# Side-chain choices in a nanobody against a Deinococcus PadR protein

How can a nanobody cover exposed aromatic rings while accommodating the charged and polar groups beside them? This is the problem posed by a site spanning helices, strands and a loop on a Deinococcus protein containing the N-terminal domain of PadR transcription regulators.

Target: MARVPHTSPHTRAVLAALLAAYPAHRYGYDLSKQTELKSGTLYPILQRLHEQGYLVAEWEASPHAGKPPRHIYRLTEDGLRLAREQRGENQRLRLKGALA

Starting nanobody: QVQLVETGGGLVQPGGSLRLSCTASGFTNPLSLDNWVRQAPGKGLEWLSGIPRSSNTTYYADSVKGRFTISRDNAKNTLYLQMNSLQPDDTAVYFCAKWLGGGSDDSDLEDLFPYWGQGTQVTVSS

Folding the sequences together gives this model.
């Protein structure tokens, strides 16, 4: 399957979480909860996706006194295409009888 | 491996000023937030200020806004905190910390930040 990029299961989980929110953004802590990935795994993935142009990242002031700002993320147009392609390839593989 | 080293602490009289520095070594994530946090004797951690690595937008806790200024020099991997109009209740150990945006809203600061320095003591006393 020459069109399927070599993404890890963790990377696909992050893309799926961002796709589910598109066009809205996600907070970093929401992504950690949804993917069940801890910061040591999650943030290297987010960094790579950002470097590759698949997501944008912004900081938003916390509404709570004494708390640091919160990181928000959303897919770029390229990220949206990648995320949809990864979802579609997974569905095609399941229909061909591949084990989940 | 990420290491953070704070310098610039010391004894200062009320009304005085100090400038803290935090030198980082190791890989720096461009999505990180660089922070100053303090712990006064017998108290919990208090977040003071943050600056994203990727922008010049600065964030401050109300307790220090107008008196403290965060800045950085990315070429030197150095974070600064200029502290003016210091008062005795600013006495604390001051830490720099890096955060990648993880954790929940109810997480303690210690659990939010994966990278911490060892701290530098600031004492404000006559």
């Amino acid at each position: 399957m020459a069109r399927v990029p070599h993404t890890s299961p963790h990377t696909r989980a992050v893309l799926a979480a961002l796709l589910a929110a598109y066009p809205a953004h996600r907070y970093g802590y929401d992504l950690s909860k949804q993917t069940e990935l801890k910061s040591g795994t999650l943030y290297p993935i987010l960094q790579r996706l950002h470097e590759q142009g698949y997501l944008v990242a912004e900081w938003e002031a916390s509404p709570h006194a004494g708390k640091p700002p919160r990181h928000i993320y959303r897919l770029t147009e390229d990220g949206l295409r990648l995320a949809r392609e990864q979802r579609g390839e997974n569905q095609r593989l399941r229909l061909k009888g591949a084990l989940a | 491996q990420v290491q953070l080293v704070e310098t610039g602490g010391g004894l200062v009289q009320p009304g005085g000023s100090l400038r803290l520095s935090c030198t980082a070594s190791g890989f720096t994530n461009p999505l990180s937030l660089d922070n100053w946090v303090r712990q006064a004797p017998g108290k919990g951690l208090e977040w003071l200020s943050g600056i994203p690595r990727s922008s010049n937008t600065t964030y401050y806790a109300d307790s220090v806004k107008g008196r403290f200024t965060i800045s950085r020099d990315n070429a030197k991997n150095t974070l600064y905190l200029q502290m003016n109009s210091l008062q005795p209740d600013d006495t604390a150990v001051y830490f720099c910390a890096k955060w990648l945006g993880g954790g929940s809203d109810d997480s303690d600061l210690e659990d939010l930040f994966p990278y911490w320095g060892q701290g530098t003591q600031v004492t404000v006393s006559s």

All structures and binding effects here are computed predictions, not measurements. Numbering is sequential along each chain and follows no antibody scheme. Each mutant is made from, and compared with, the best design so far.

## G102F

Binder Gly102, in CDR3, makes a backbone hydrogen bond to target Tyr43. What does phenylalanine do here?

Result: Predicted affinity increases, and G102F is kept. The ring meets target Leu46, Gln47, His50, His71 and Tyr73. Burying it probably outweighs the loss of hydrogen bonds to Tyr43 and of CDR1 packing against Gln47.

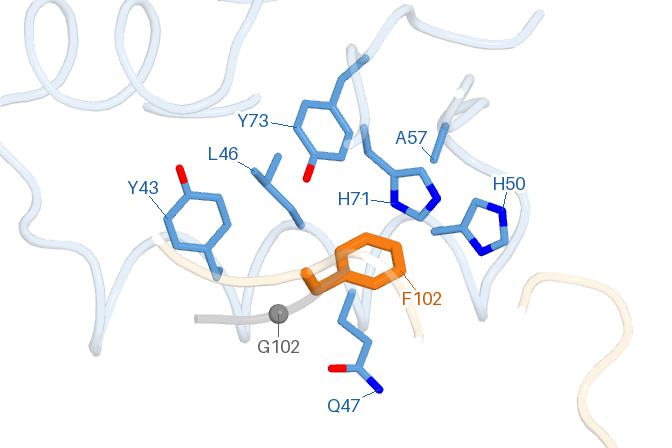
G102F near target Tyr43, Leu46 and His71, with the old side chain overlaid in gray, the new one orange and target residues blue. Throughout, dashed lines are the polar contacts of just the one model drawn; the discussion ignores those that don't recur across predictions.

## L33F

Binder Leu33, in CDR1, rests against target Trp59 and Pro69. How does phenylalanine compare?

Result: Computed binding goes down. The ring reaches the same two residues, so its bulk may simply fit less well.

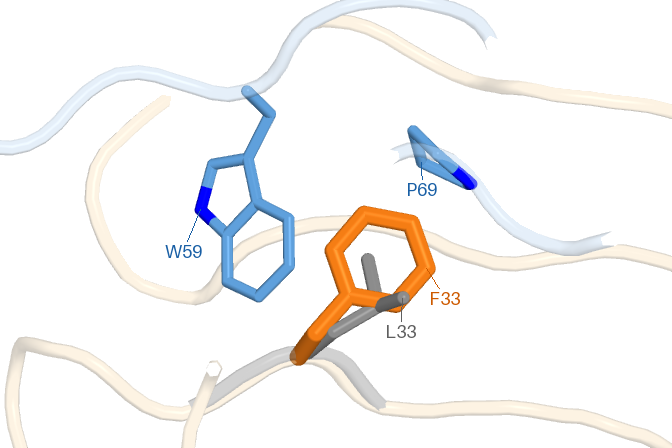
L33F beside target Trp59 and Pro69.

## P114D

Binder Pro114, in CDR3, has no lasting contact with the target. Does aspartate make a difference?

Result: P114D is predicted to boost binding and is kept. Asp114 only grazes target Ser39, but binder Asn29 and Leu31 gain contacts with target Tyr43 as some CDR3 contacts disappear. The effect is probably indirect, through loop positioning.

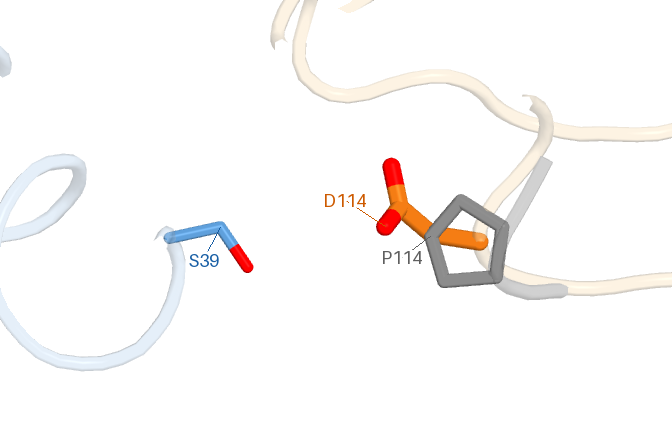
P114D, overlaid, near target Ser39.

## N29W + D105E

Binder Asn29 (CDR1) touches and hydrogen-bonds to target Tyr43, while binder Asp105 (CDR3) lies against target Arg70. What if both grow?

Result: Computed binding goes up, and both replacements carry forward. Trp29 packs against Tyr43. Glu105 forms a salt bridge with Arg70 and a hydrogen bond to target Ser62. Its longer reach may help, although either replacement could be responsible.

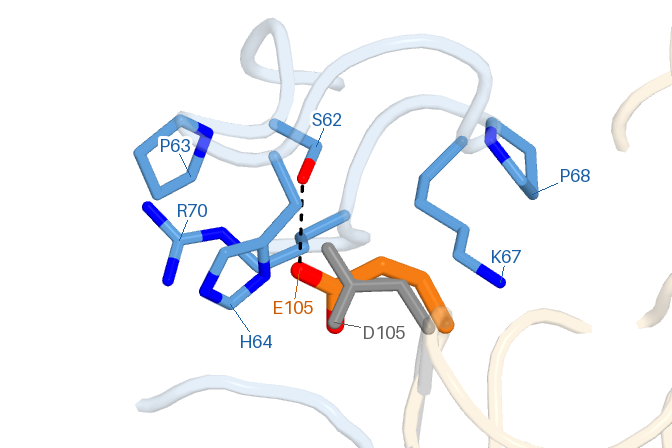
D105E among target Ser62, Lys67, Pro68 and Arg70.

## S32D

Binder Ser32, in CDR1, brushes target Tyr43 and Trp59. What follows from adding a negative charge?

Result: Predicted affinity decreases. Asp32 gains no partner, and binder Leu31 loses its backbone hydrogen bond to target His71. The larger, charged group may disturb the loop.

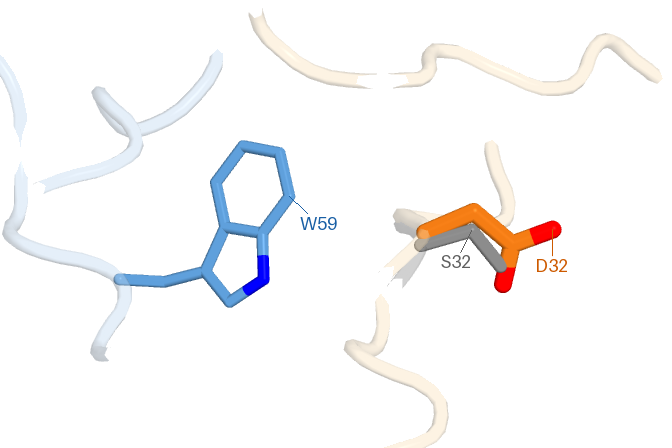
S32D near target Trp59.

## N35S + G103I + F113K

Binder Asn35 (CDR1) grazes target Pro68. In CDR3, Gly103 grazes target Tyr29 and Phe113 packs against Pro68. How does the triple mutant fare?

Result: It scores far below the best design so far. Ser35 and Lys113 make no stable contact, Ile103 still only grazes Tyr29, and binder Glu105 lets go of target Ser62. Uncovering Pro68 may contribute, but the replacements cannot be separated.

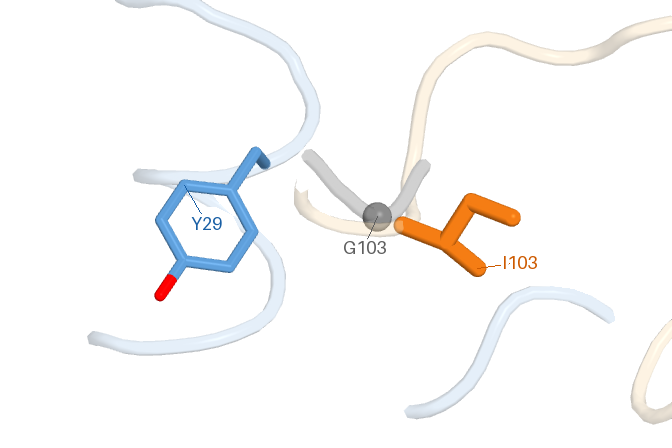
G103I near target Tyr29.

## W29F + W99M + L112R

Binder Trp29 lies against target Tyr43. In CDR3, Trp99 contacts target Trp59 and Pro68, and Leu112 skims Pro68. What happens when all three change?

Result: Predicted affinity increases, and all three are kept. Phe29 and Met99 retain the same partners, while Arg112 lightly touches target Pro68, Pro69 and Arg70. Binder Leu31 and Glu105 gain backbone hydrogen bonds to target Trp59 and Lys67, respectively. Trimming the tryptophans may allow closer seating, though no replacement can be credited alone.

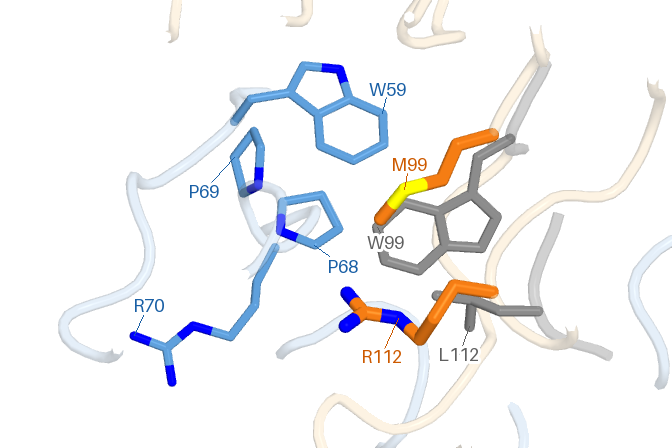
W99M + L112R with target Trp59, Pro68, Pro69 and Arg70.

## S104L

Binder Ser104, in CDR3, sits against target Tyr29. What does a hydrophobic leucine do?

Result: S104L is predicted to diminish binding. Leucine keeps that contact, but binder Glu105 stops packing against target Lys67, perhaps displaced by its bulkier neighbour.

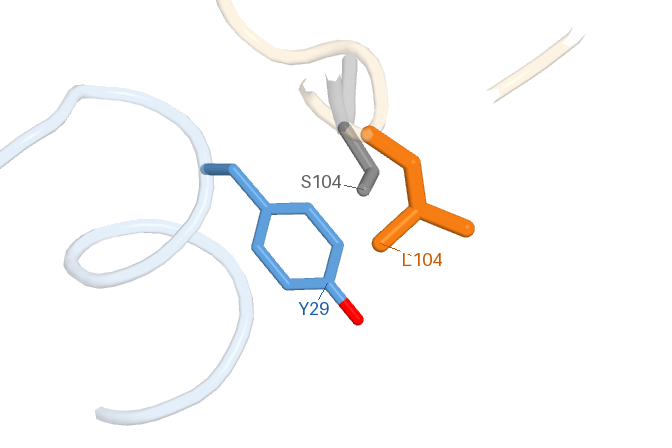
S104L beside target Tyr29.

## L100K

Binder Leu100, in CDR3, packs against target Tyr43 and makes a backbone hydrogen bond to target His71. How does lysine fare?

Result: Computed binding goes down sharply. Both contacts persist and so do not explain the drop. Partly burying a charge is a plausible cost.

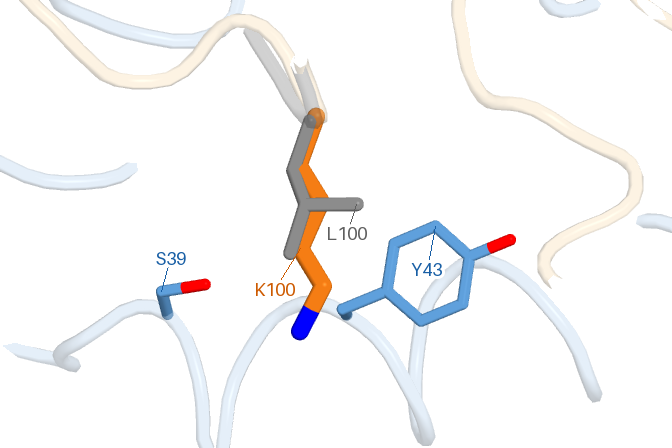
L100K near target Ser39 and Tyr43.

## S32L

Binder Ser32 lies at the edge of target Tyr43 and Trp59. What if it becomes leucine?

Result: The mutant scores below the best design so far, with unchanged contacts. Since aspartate also loses out, this position probably favors a small side chain.

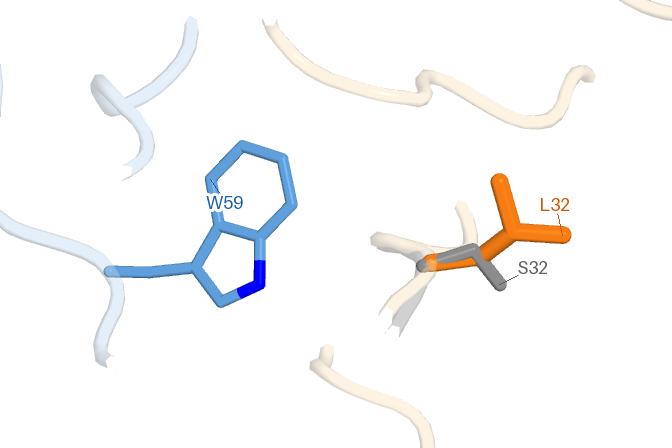
S32L near target Trp59.

## G101S + S104N

In CDR3, binder Gly101 skims target Gly28, Tyr29, Trp59 and His71, and binder Ser104 rests on Tyr29. What do larger, polar residues do?

Result: Predicted affinity decreases. Asn104 stays on Tyr29, but Ser101 has no regular partner, and backbone hydrogen bonds from binder Leu31 to Trp59 and binder Leu100 to His71 disappear. The loop may need glycine's flexibility, though either replacement could be the cause.

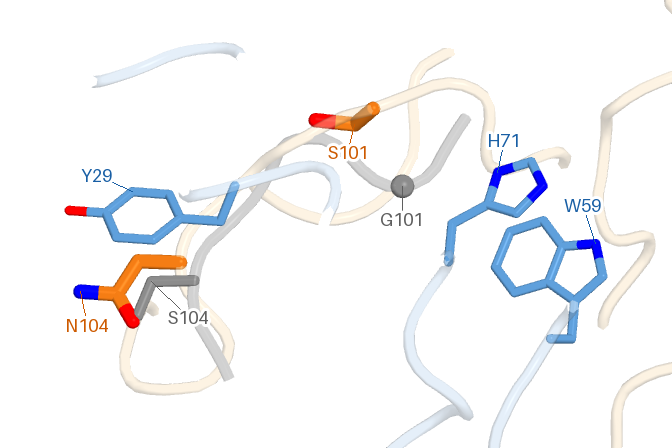
G101S + S104N with target Tyr29, Trp59 and His71.

## F27Y

Binder Phe27, in CDR1, makes no sustained target contact. Does adding a hydroxyl matter?

Result: Computed binding is about the same, so Phe27 stays. Tyr27 hydrogen-bonds to target Gln47, which may merely replace a bond to water.

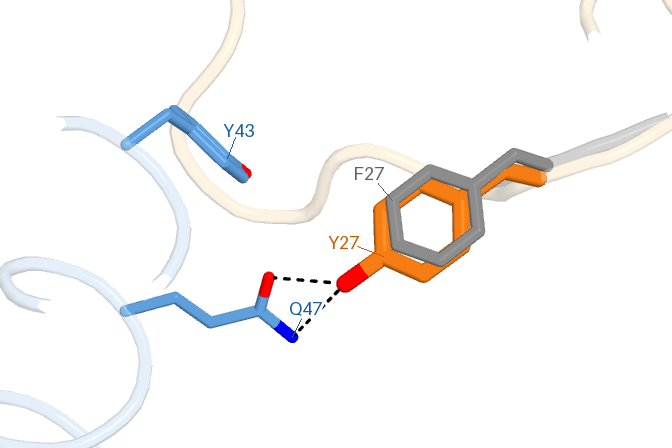
F27Y near target Tyr43 and Gln47.

## L33V

Binder Leu33 contacts target Trp59 and Pro69. How does the shorter valine compare?

Result: L33V is predicted to diminish binding. Valine keeps both partners, but binder Leu31 loses backbone hydrogen bonds to target Trp59 and His71. Taken with L33F, this suggests that leucine's size and shape suit the site.

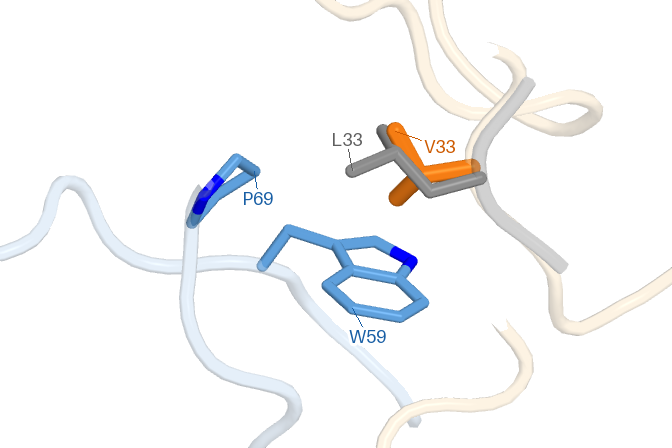
L33V beside target Trp59 and Pro69.

## L100Y

Binder Leu100 meets target Tyr43 and has a backbone hydrogen bond to target His71. What does an aromatic replacement do?

Result: Computed binding goes down, although both contacts survive. With lysine faring worse still, an uncharged aliphatic side chain seems preferred.

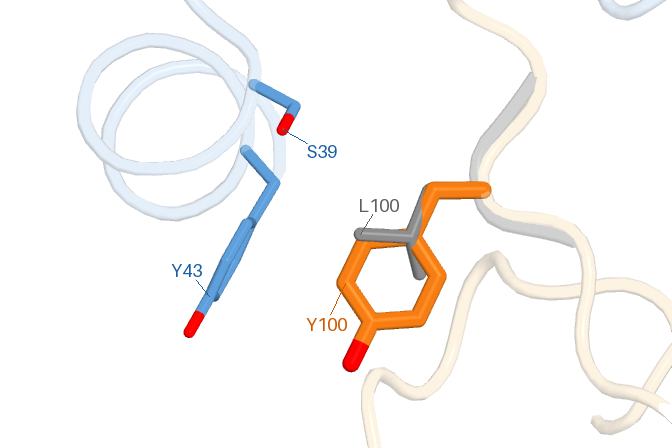
L100Y near target Ser39 and Tyr43.

## Y59V

Binder Tyr59, in CDR2, covers target Trp59, Ala61 and Pro69 and hydrogen-bonds to the Trp59 backbone. What if valine takes its place?

Result: Predicted affinity barely changes, and Tyr59 stays. Valine retains only Pro69, but a new hydrogen bond from binder Arg112 to that proline's backbone may compensate.

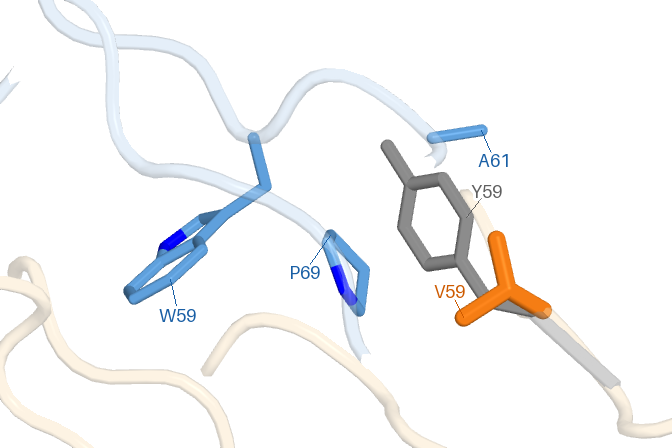
Y59V with target Trp59, Ala61 and Pro69.

## P30T + F102G + E105D

Binder Pro30 (CDR1) touches target Gln47. Binder Phe102 now lies against target Gly28, Ser39, Leu42, Tyr43 and Leu46, and binder Glu105 engages target Ser62, Lys67 and Arg70. What is the effect of replacing all three?

Result: Predicted affinity decreases greatly. Thr30 and Gly102 make backbone hydrogen bonds to Gln47 and Tyr43, respectively, and Asp105 keeps the Arg70 salt bridge. The ring's packing is gone, however, and binder Leu31 loses Tyr43. Given the G102F result, removing the ring is probably a major cause.

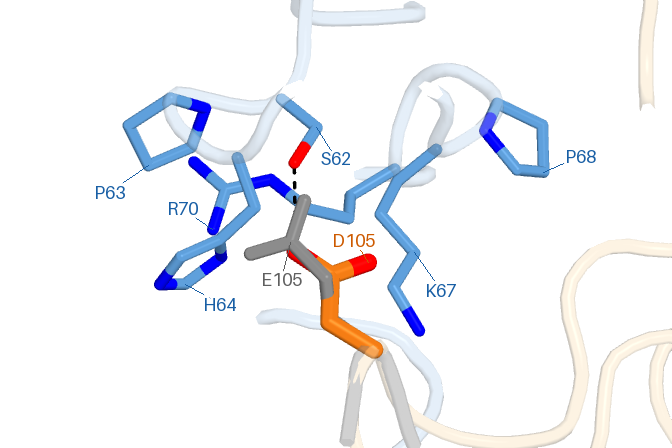
E105D among target Ser62, His64, Lys67 and Arg70.

## L31I + F113Q

Binder Leu31, in CDR1, packs against target Tyr43, Gln47, His50 and Ala57, with backbone hydrogen bonds to target Tyr43, Trp59 and His71. Binder Phe113 now just brushes target Pro68. How does this pair of replacements fare?

Result: The mutant scores far below the best design so far. It cannot be placed reliably on the target, so its contacts are unknown. Isoleucine's branching near the backbone might disrupt the hydrogen bonds, but losing Phe113 could also be responsible.

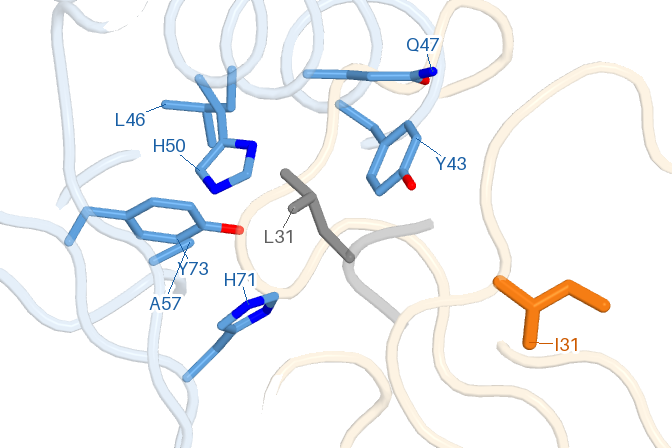
L31I, overlaid on the earlier design's pose, near target Tyr43, Gln47, His50 and His71.

## What this target wants from a binder

The best design overall carries N29F + W99M + G102F + D105E + L112R + P114D. Its predicted binding is far better than that of the starting nanobody, and its interface is modelled with confidence.

Final nanobody: QVQLVETGGGLVQPGGSLRLSCTASGFTFPLSLDNWVRQAPGKGLEWLSGIPRSSNTTYYADSVKGRFTISRDNAKNTLYLQMNSLQPDDTAVYFCAKMLGFGSEDSDLEDRFDYWGQGTQVTVSS

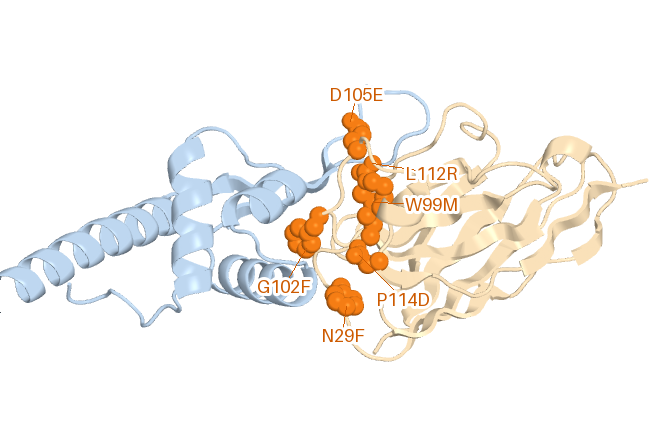
The final complex, with the target pale blue, the binder pale orange and side chains that differ from the start as orange spheres.

The predictions favor hydrophobic cover around target Tyr43, supplied by aromatic binder residues Phe29 and Phe102 and aliphatic Leu31 and Leu100. Both leucines also make backbone hydrogen bonds. Binder Leu33, Trp47 and Met99 cover a second patch, formed by target Trp59, Pro68 and Pro69. Beside it, an acidic side chain at binder position 105 pairs with target Arg70.

Around these contacts, the predictions favor aspartate over proline at binder position 114, and small residues at 32, 104 and perhaps 101. They disfavor lysine or tyrosine at 100, resizing Leu33 and removing the ring at 102. Replacing Leu31 or Phe113 also looks risky, although both were changed only in combinations. An extra hydrogen bond at the periphery, as at position 27, need not raise predicted affinity.